Researcher: The target is endoribonuclease YbeY from Acidobacteriota, possibly a single domain of it: MRAHDVQIKWERRPSSPAAAHLRYAVAGVLESLDSPPSEVHILVTDDQRIRELNRQYRQIDEATDVLSFPDGDELPDGRILLGQLVISRDMARVQADRAGHGEIRELEELTVHGVLHLMGYDHAQDHGEMDELELKLRRDVLR

The starting design is a 69-residue minibinder: NRERRNPFMFALRRLIRTQRRRVARMIRSGNVSEEELQQEVEALRGLAKLLEKERRKADDDDDEEEEEE

Predicted structure:
């Protein structure tokens, strides 16, 4: 999708199919929600790095699976910068094993979750509406 | 180049730059509480400290002469 731009950095790069899968997941979510042309930045990193960011950003000294940094700025090319996601590959691997699916599928699910947060959805203050939307998006966007 | 070799520092620098602009927008808009703004300023300060820590770590590694290789 040329309307949305997804820029991904990997500290420990998996195979190249993973990047394409994450780009399609982001584009699928944004298209399903009729988002204007947008840009999303993703860093895939480890538990140590995400813990450091979580401590500084949320004052919680714990590793987590995904952090979202919403933005909203209009970029020179007219796209909206939705923000940045940081994903722990270490936690993704553990969660994928527990769920009985592959790491790429888990990264996709965390990406869907993170994009919803960038768009302003929040688990703690709704009545399960984000959970229902997330499940629908997983079925519709992910294989 | 060095930024490609350290994707965490690249992402952290970009995050700090964009978050500084976001905080500036929040101040100009006046649409956020003082508590929310204070939290965002504290977060930005913490990210800057993390970047400085990573810079010192990278400087120690650069003493091993790998820039032009």
């Amino acid at each position: 999708m040329r309307a949305h731009d997804v820029q991904i950095k990997w500290e420990r790069r998996p195979s190249s199919p993973a990047a394409a899968h994450l780009r399609y997941a982001v584009a699928g979510v944004l298209e399903s929600l009729d988002s204007p042309p947008s840009e999303v930045h993703i860093l895939v990193t480890d538990d140590q790095r995400i813990r450091e960011l979580n401590r500084q950003y949320r004052q919680i000294d714990e590793a987590t699976d995904v952090l979202s940094f919403p933005d909203g700025d209009e970029l020179p090319d007219g796209r909206i910068l939705l923000g940045q996601l940081v994903i722990s590959r270490d936690m993704a691997r553990v969660q994928a094993d527990r769920a009985g699916h592959g790491e790429i599928r888990e990264l996709e699910e965390l990406t869907v979750h993170g994009v919803l947060h960038l768009m302003g959805y929040d688990h703690a203050q709704d009545h399960g509406e984000m959970d229902e939307l997330e499940l629908k998006l997983r079925r519709d966007v992910l294989r | 180049n060095r930024e490609r070799r350290n994707p965490f520092m690249f992402a952290l620098r970009r995050l700090i730059r964009t978050q500084r602009r976001r905080v500036a927008r929040m101040i100009r808009s006046g649409n956020v509480s003082e508590e929310e703004l204070q939290q965002e300023v504290e977060a930005l300060r913490g990210l800057a400290k993390l970047l400085e820590k990573e810079r010192r770590k990278a400087d120690d590694d650069d003493d091993e002469e790998e820039e032009e290789e």

How does it sit?

Modeller: All structures and binding effects here are inferred by computation, not observed. The binder's first helix lies across the target's strands. Its Phe8 meets target Glu11, Leu43, Arg49 and Leu53, its Leu15 rests on target Phe69 and Gln84, and its Arg21 and Arg25 pair with acidic target residues at Asp71 and Asp73. The second helix runs beside the target helix spanning Arg49 to Tyr57. Each mutant is compared with the parent sequence, the best design up to that point.

Researcher: What does p.Phe10Trp/p.Ala11Phe do to the binder?

Modeller: It is predicted to be harmless, with no real gain, so the parent sequence stays. In the first helix, Trp10 extends from target Lys9 to Gln7 and His41. Phe11 reaches beyond target Leu43 to Leu53, Phe69 and Gln84 through Val86. Binder Arg14, however, loses its hydrogen bonds to target Gln7 and His41, which may offset the added packing.

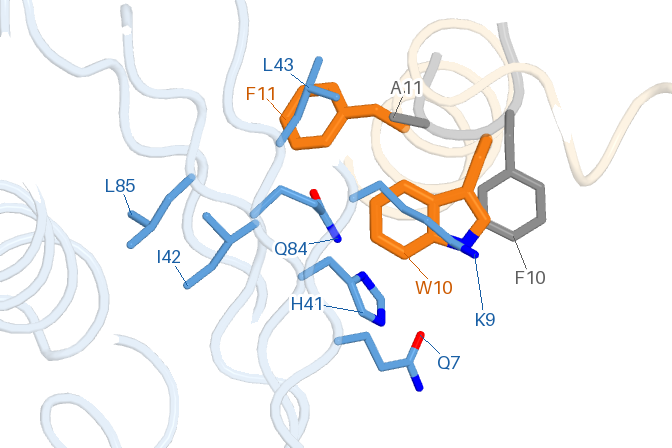
Swaps p.Phe10Trp/p.Ala11Phe near target Lys9, His41 and Leu43, with old side chains gray, new ones orange and target residues blue. In every panel, a dashed line is a polar contact in that particular model; the text goes by what most predictions agree on, which may be fewer bonds.

Researcher: And p.Pro7Ile/p.Phe10Ile/p.Arg21Asn/p.Lys53Pro?

Modeller: This mutant is far inferior by the score and cannot be placed reliably. It alters the binder's contacts with target Lys9, Trp10 and Glu11, and removes the charges that paired with target Asp73 and Glu52. Proline may also disrupt the second helix, but no swap can be singled out.

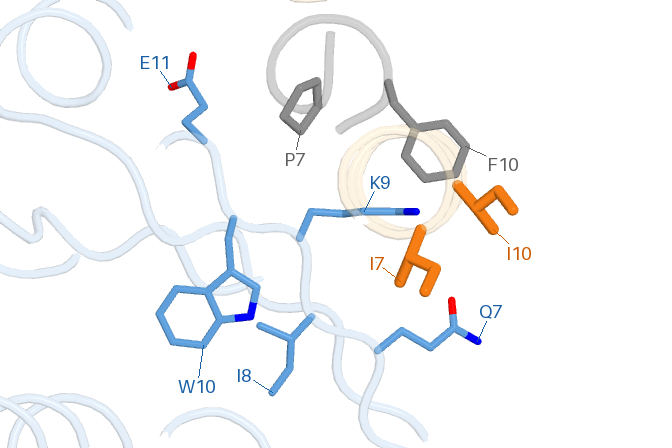
Swaps p.Pro7Ile/p.Phe10Ile overlaid on the parent's pose, near target Lys9, Trp10 and Glu11.

Researcher: How about p.Phe8Ile/p.Arg14Gln/p.Leu15Glu/p.Ala43Ser?

Modeller: It is expected to reduce affinity sharply, and no dependable pose emerges. The binder loses the Phe8 ring and the arginine bonded to target Gln7 and His41, while its alanine against target Tyr57 turns polar. Glu15 would put a charge where leucine covered target Phe69, plausibly a costly exchange.

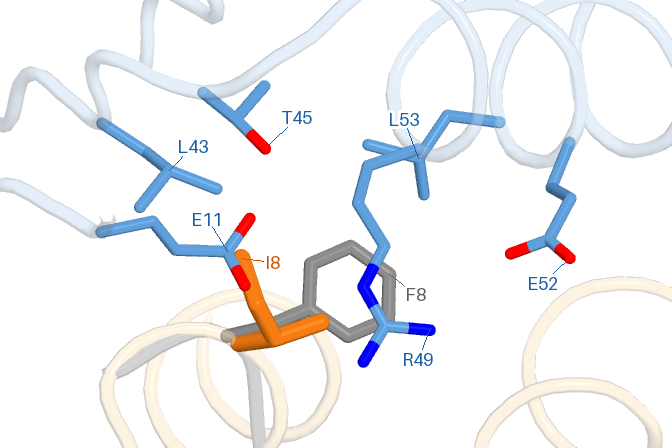
Swap p.Phe8Ile overlaid on the parent's pose, near target Leu43, Arg49 and Leu53.

Researcher: What comes of p.Phe8Gln/p.Phe10Thr?

Modeller: The pair is predicted to be very harmful, leaving the binding mode uncertain. Smaller polar side chains replace the rings that lay against target Leu43, Leu53 and Lys9. That suggests this end of the first helix needs nonpolar bulk at one or both positions.

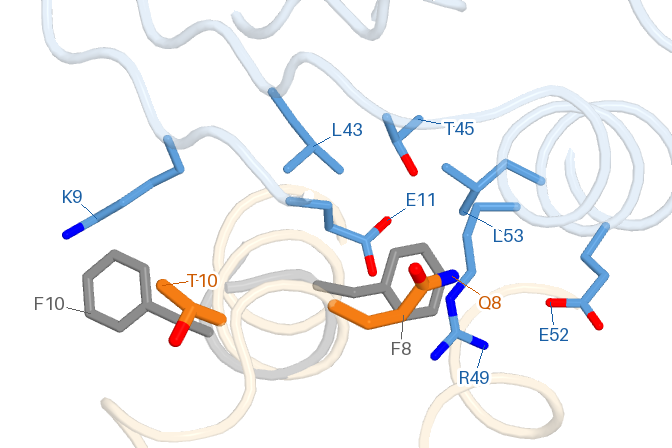
Swaps p.Phe8Gln/p.Phe10Thr overlaid on the parent's pose, near target Lys9, Leu43 and Leu53.

Researcher: And p.Phe10Leu/p.Leu15Val/p.Leu47Tyr/p.Leu50Lys?

Modeller: It underperforms badly in silico, with no trustworthy placement. The side chains facing target Lys9 and Phe69 shrink. In the second helix, a bulky tyrosine replaces a leucine that only grazed the target, and lysine replaces the leucine against target Glu52 and Leu53. Losing that nonpolar cover could matter, though the swaps are not separated.

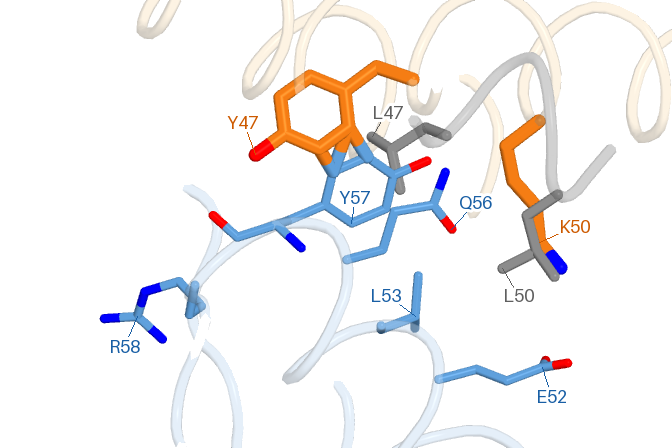
Swaps p.Leu47Tyr/p.Leu50Lys near target Glu52, Leu53, Gln56 and Tyr57.

Researcher: What about p.Leu15Gly/p.Arg22Glu/p.Lys53Leu/p.Glu54Tyr?

Modeller: The mutant is far inferior by the score, and it docks differently. Gly15 has no side chain to offer target Phe69, and the binder's salt bridges to target Glu52 and Arg49 are gone. Binder Leu53 and Tyr54 now settle around target Ile80, while Glu22, replacing an arginine bonded to the target backbone, lands near the like-charged target Asp122. The new contacts apparently cannot replace the old site.

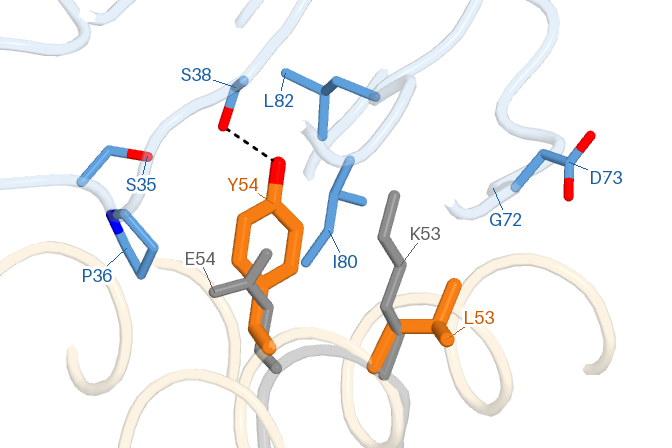
Swaps p.Lys53Leu/p.Glu54Tyr near target Pro36, Ser38, Asp73 and Ile80, with the old binder overlaid on the new pose.

Researcher: How does p.Leu15Val/p.Glu42Asp fare?

Modeller: It is expected to enhance affinity and becomes the parent sequence. Val15 keeps leucine's contacts with target Phe69 and Gln84. Binder Thr18 leaves target Leu81, gaining packing on Phe69 and a hydrogen bond to Asp71, although binder Arg14 loses its bond to target His41. The shorter valine may let the helix settle differently. Position 42 makes no lasting contact either way, but its contribution cannot be excluded.

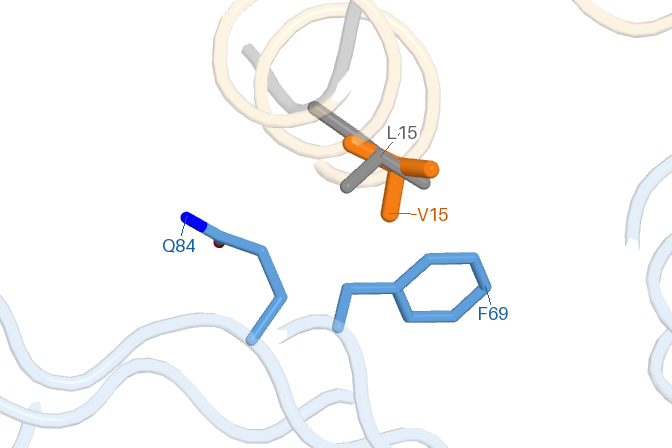
Swap p.Leu15Val near target Phe69 and Gln84.

Researcher: And p.Ala11Pro/p.Glu40Asn?

Modeller: These swaps are predicted to be strongly harmful. The pose shifts, binder position 11 leaves target Leu43, and binder Pro7 leaves target Trp10. Asn40 loses glutamate's faint touch on target Tyr57. Proline cannot donate a backbone hydrogen bond, so distortion of the first helix is a likely cause.

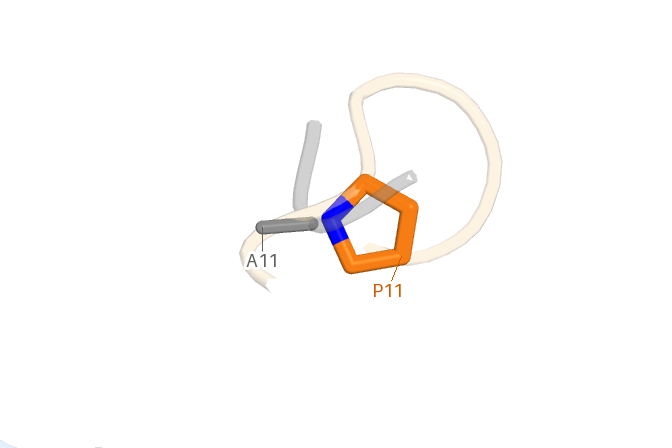
Swap p.Ala11Pro, with the old binder overlaid on the new pose and no target residue close enough to draw.

Researcher: What does p.Phe8Asn/p.Ala43Tyr do?

Modeller: It underperforms heavily in silico and finds no convincing pose. Asparagine is a small, polar substitute for the ring against target Leu43, Arg49 and Leu53, and tyrosine may be too large where the binder's alanine met target Tyr57. Every swap of Phe8 so far accompanies a collapse, though never on its own.

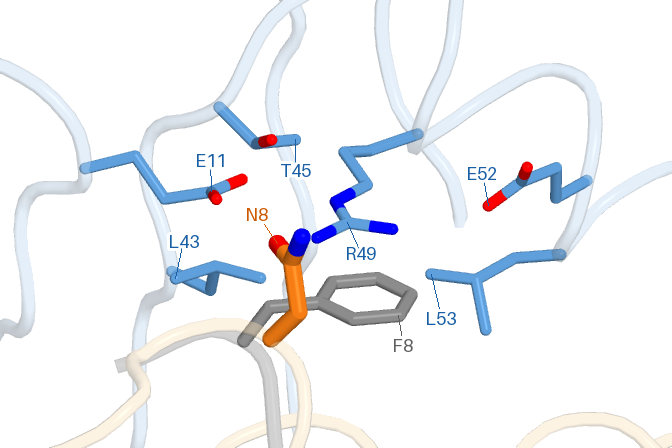
Swap p.Phe8Asn overlaid on the parent's pose, near target Leu43, Arg49 and Leu53.

Researcher: How about p.Pro7Ile/p.Arg14Lys/p.Gln39Thr/p.Ala43Gly?

Modeller: It is inferior by the score. Ile7 still lies against target Trp10 and Glu11, Lys14 keeps the bond to target Gln7, and position 39 stays out of contact. Gly43 only brushes target Tyr57, and binder Leu47 loses target Gln56. A looser second helix may explain the decline, since glycine offers little packing and favors helices less than alanine.

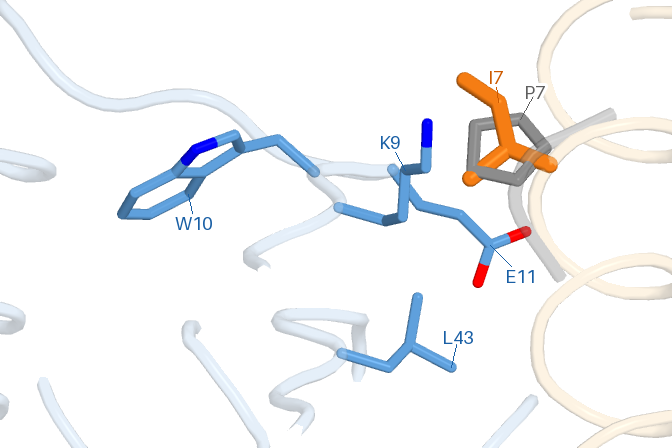
Swap p.Pro7Ile near target Trp10 and Glu11.

Researcher: And p.Ala11Val/p.Leu12Glu?

Modeller: A large reduction in affinity is expected, and the placement becomes unreliable. Binder position 11 faces target Leu43 and has accommodated phenylalanine, so size alone is an unlikely explanation. Valine's branching near the backbone may fit poorly there, or Glu12 may bring an unwelcome charge where leucine skimmed target Leu53.

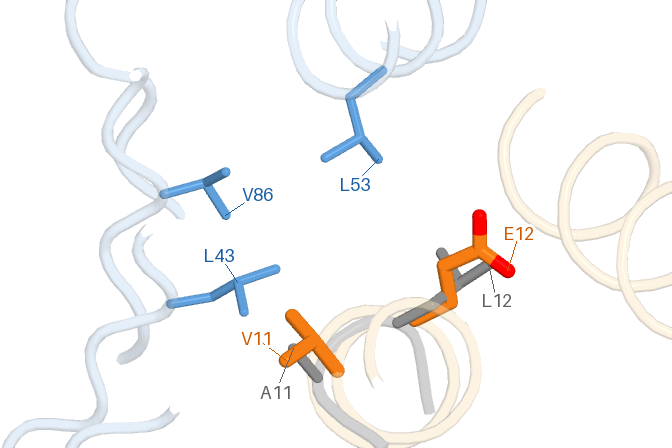
Swaps p.Ala11Val/p.Leu12Glu near target Leu43, Leu53 and Val86.

Researcher: What comes of p.Pro7Tyr/p.Phe10Asp/p.Arg14Ser/p.Gly46Gln?

Modeller: The mutant is predicted to be very harmful. Tyr7 meets target Lys9 instead of Trp10 and Glu11. Asp10 makes no lasting contact, despite the opposite charge of that lysine, and Ser14 touches target Gln84 but gives up Gln7 and His41. Gln46 gains packing on target Gln56, apparently too little to repay the weaker hold on the strands.

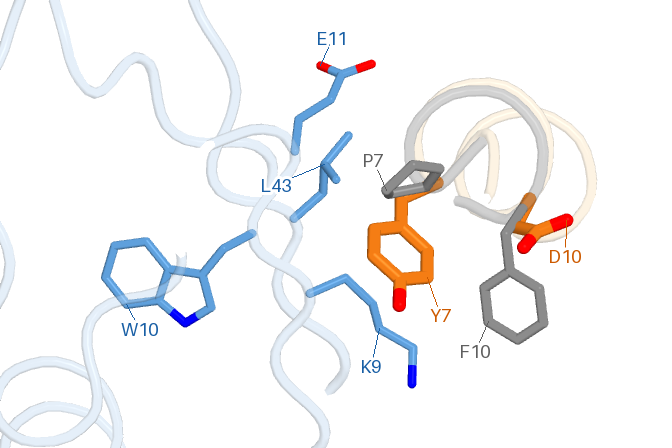
Swaps p.Pro7Tyr/p.Phe10Asp near target Lys9, Trp10 and Glu11.

Researcher: And p.Gln19Glu/p.Leu47Phe/p.Glu54Tyr/p.Lys57Pro?

Modeller: It is far inferior by the score, without a credible pose. Tyr54 cannot form glutamate's salt bridge to target Arg49. The binder also gains a charge near target Tyr57 and bulk by target Gln56. Pro57 removes a like charge near target Arg49 but may disturb the helix. Any of these could contribute.

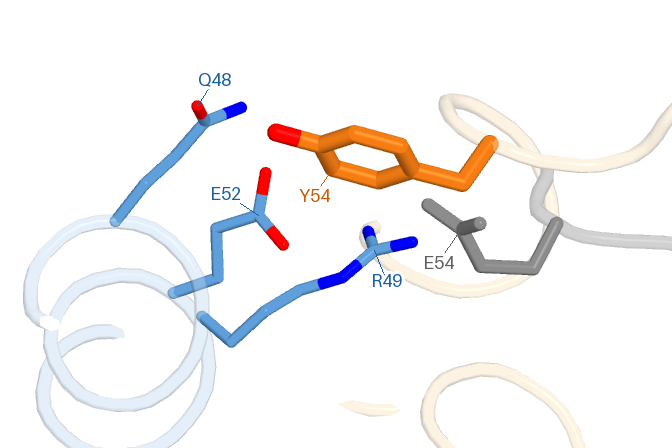
Swap p.Glu54Tyr overlaid on the parent's pose, near target Arg49 and Glu52.

Researcher: How does p.Arg4Asp/p.Phe10Trp/p.Ala11Phe/p.Ala48Gln fare?

Modeller: It outperforms the parent sequence in silico and replaces it. Trp10 spreads over target Gln7, Lys9, His41 and Ile42, while Phe11 fills the largely nonpolar patch around target Leu43, Leu53, Phe69 and Val86. Binder Arg14 trades its bond to target Gln7 for packing on Gln84. Asp4, in a loop, just reaches target Lys9, and Gln48 makes no stable contact. The same aromatic pair was neutral earlier, so the gain may depend on the accompanying swaps or the changed parent.

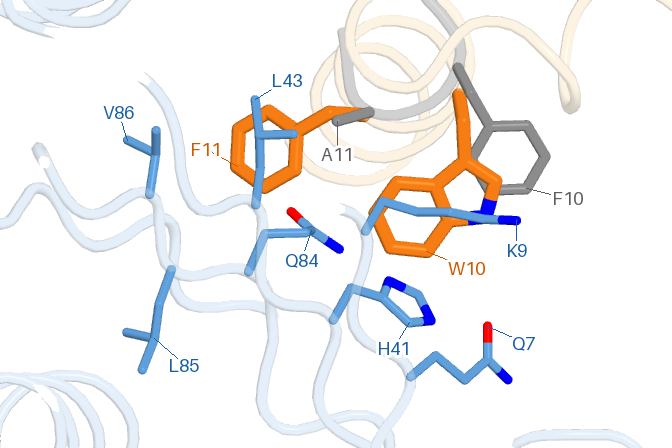
Swaps p.Phe10Trp/p.Ala11Phe near target Lys9, His41, Leu43 and Val86.

Researcher: What about p.Val15Phe/p.Gln19Thr?

Modeller: The pair is expected to reduce affinity. Phe15 adds target Tyr57 to valine's contacts, while Thr19 loses a faint touch on that tyrosine. Binder Phe11 loses target Phe69 and Leu85, and binder Trp10 loses target Ile42. Despite new contacts elsewhere, a large ring at 15 may crowd its neighbors out of place.

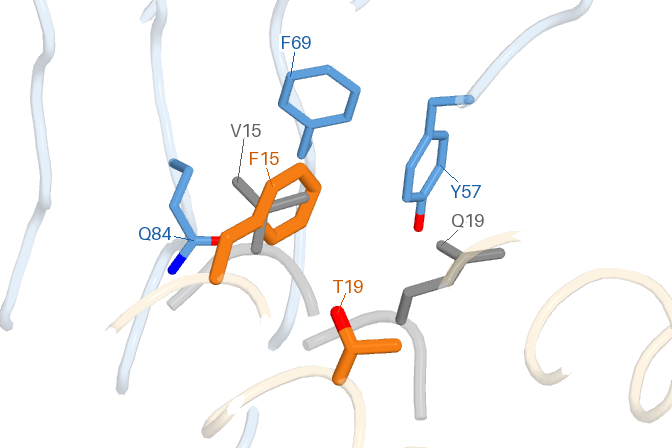
Swaps p.Val15Phe/p.Gln19Thr near target Tyr57, Phe69 and Gln84.

Researcher: And p.Phe11Ala/p.Lys53Glu?

Modeller: This is predicted to be harmless but no better, so the parent sequence stands. Ala11 retains only target Leu43, and Glu53 loses lysine's marginal contact with target Glu52. Binder Thr18 regains target Phe69. The contacts do not explain why shedding so much packing costs so little, but Phe11 appears dispensable here.

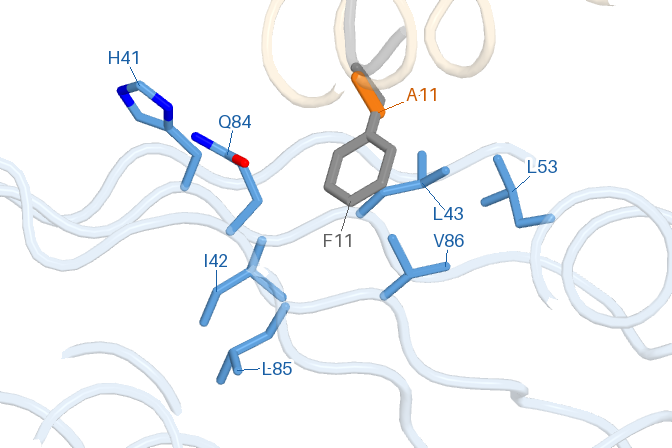
Swap p.Phe11Ala near target Leu43, Leu53 and Val86.

Researcher: What does p.Leu12Ile/p.Leu47Ile do?

Modeller: It is level by the score and is not carried forward. Ile12 skims target Leu53 as leucine did, Ile47 moves from target Gln56 to Tyr57, and binder Leu50 picks up target Leu53. Both swaps conserve size and nonpolar character, which probably explains the tolerance.

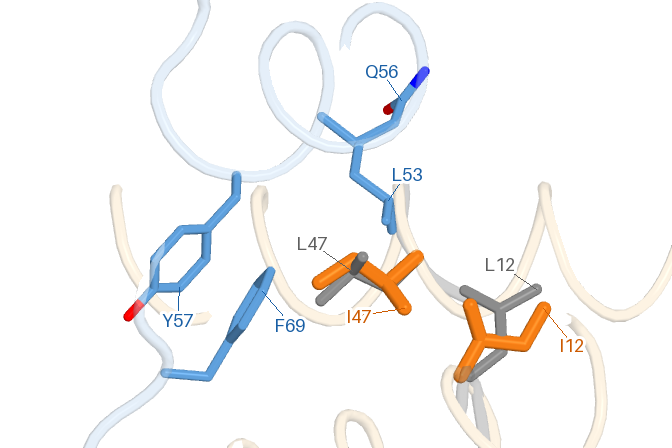
Swaps p.Leu12Ile/p.Leu47Ile near target Leu53, Gln56 and Tyr57.

Researcher: Which design is best overall?

Modeller: The one carrying p.Arg4Asp/p.Phe10Trp/p.Ala11Phe/p.Leu15Val/p.Glu42Asp/p.Ala48Gln. It is far superior to the start by the score, and its predicted interface is confident. Its sequence is: NREDRNPFMWFLRRVIRTQRRRVARMIRSGNVSEEELQQEVDALRGLQKLLEKERRKADDDDDEEEEEE

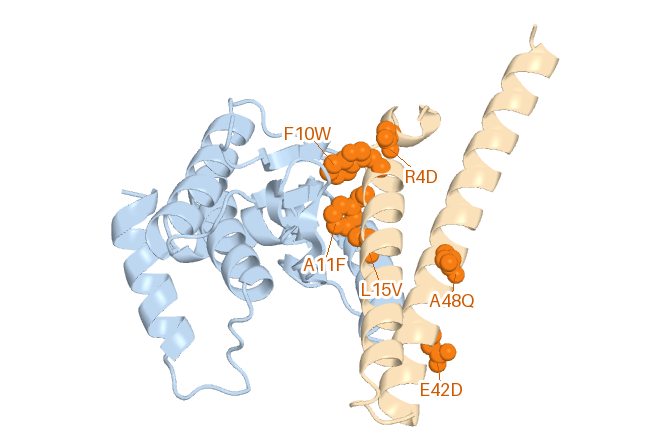
The final complex, with the target pale blue, the binder pale orange and side chains that differ from the start as orange spheres.

Researcher: So what does this target want from a binder?

Modeller: The predictions favor a first helix with aromatic bulk toward the target's strands: Phe8 against target Leu43 and Leu53, and tryptophan or phenylalanine at 10 against target Lys9. Position 11 accepts phenylalanine or alanine, while 15 favors a modest nonpolar side chain, such as valine, against target Phe69. The best design also keeps Pro7 by target Trp10, Arg14 by target His41, and Thr18, Arg21 and Arg25 making polar contacts around target Asp71 and Asp73.

On the second helix, they favor Ala43 against target Tyr57, aliphatic residues at 47 and 50, and Glu54 paired with target Arg49. They disfavor new prolines in the helices, smaller or polar replacements at 8 and 10, acids at 12 and 15, and glycine or a large ring at 15 or 43. Because the swaps always come in groups, each preference remains an inference.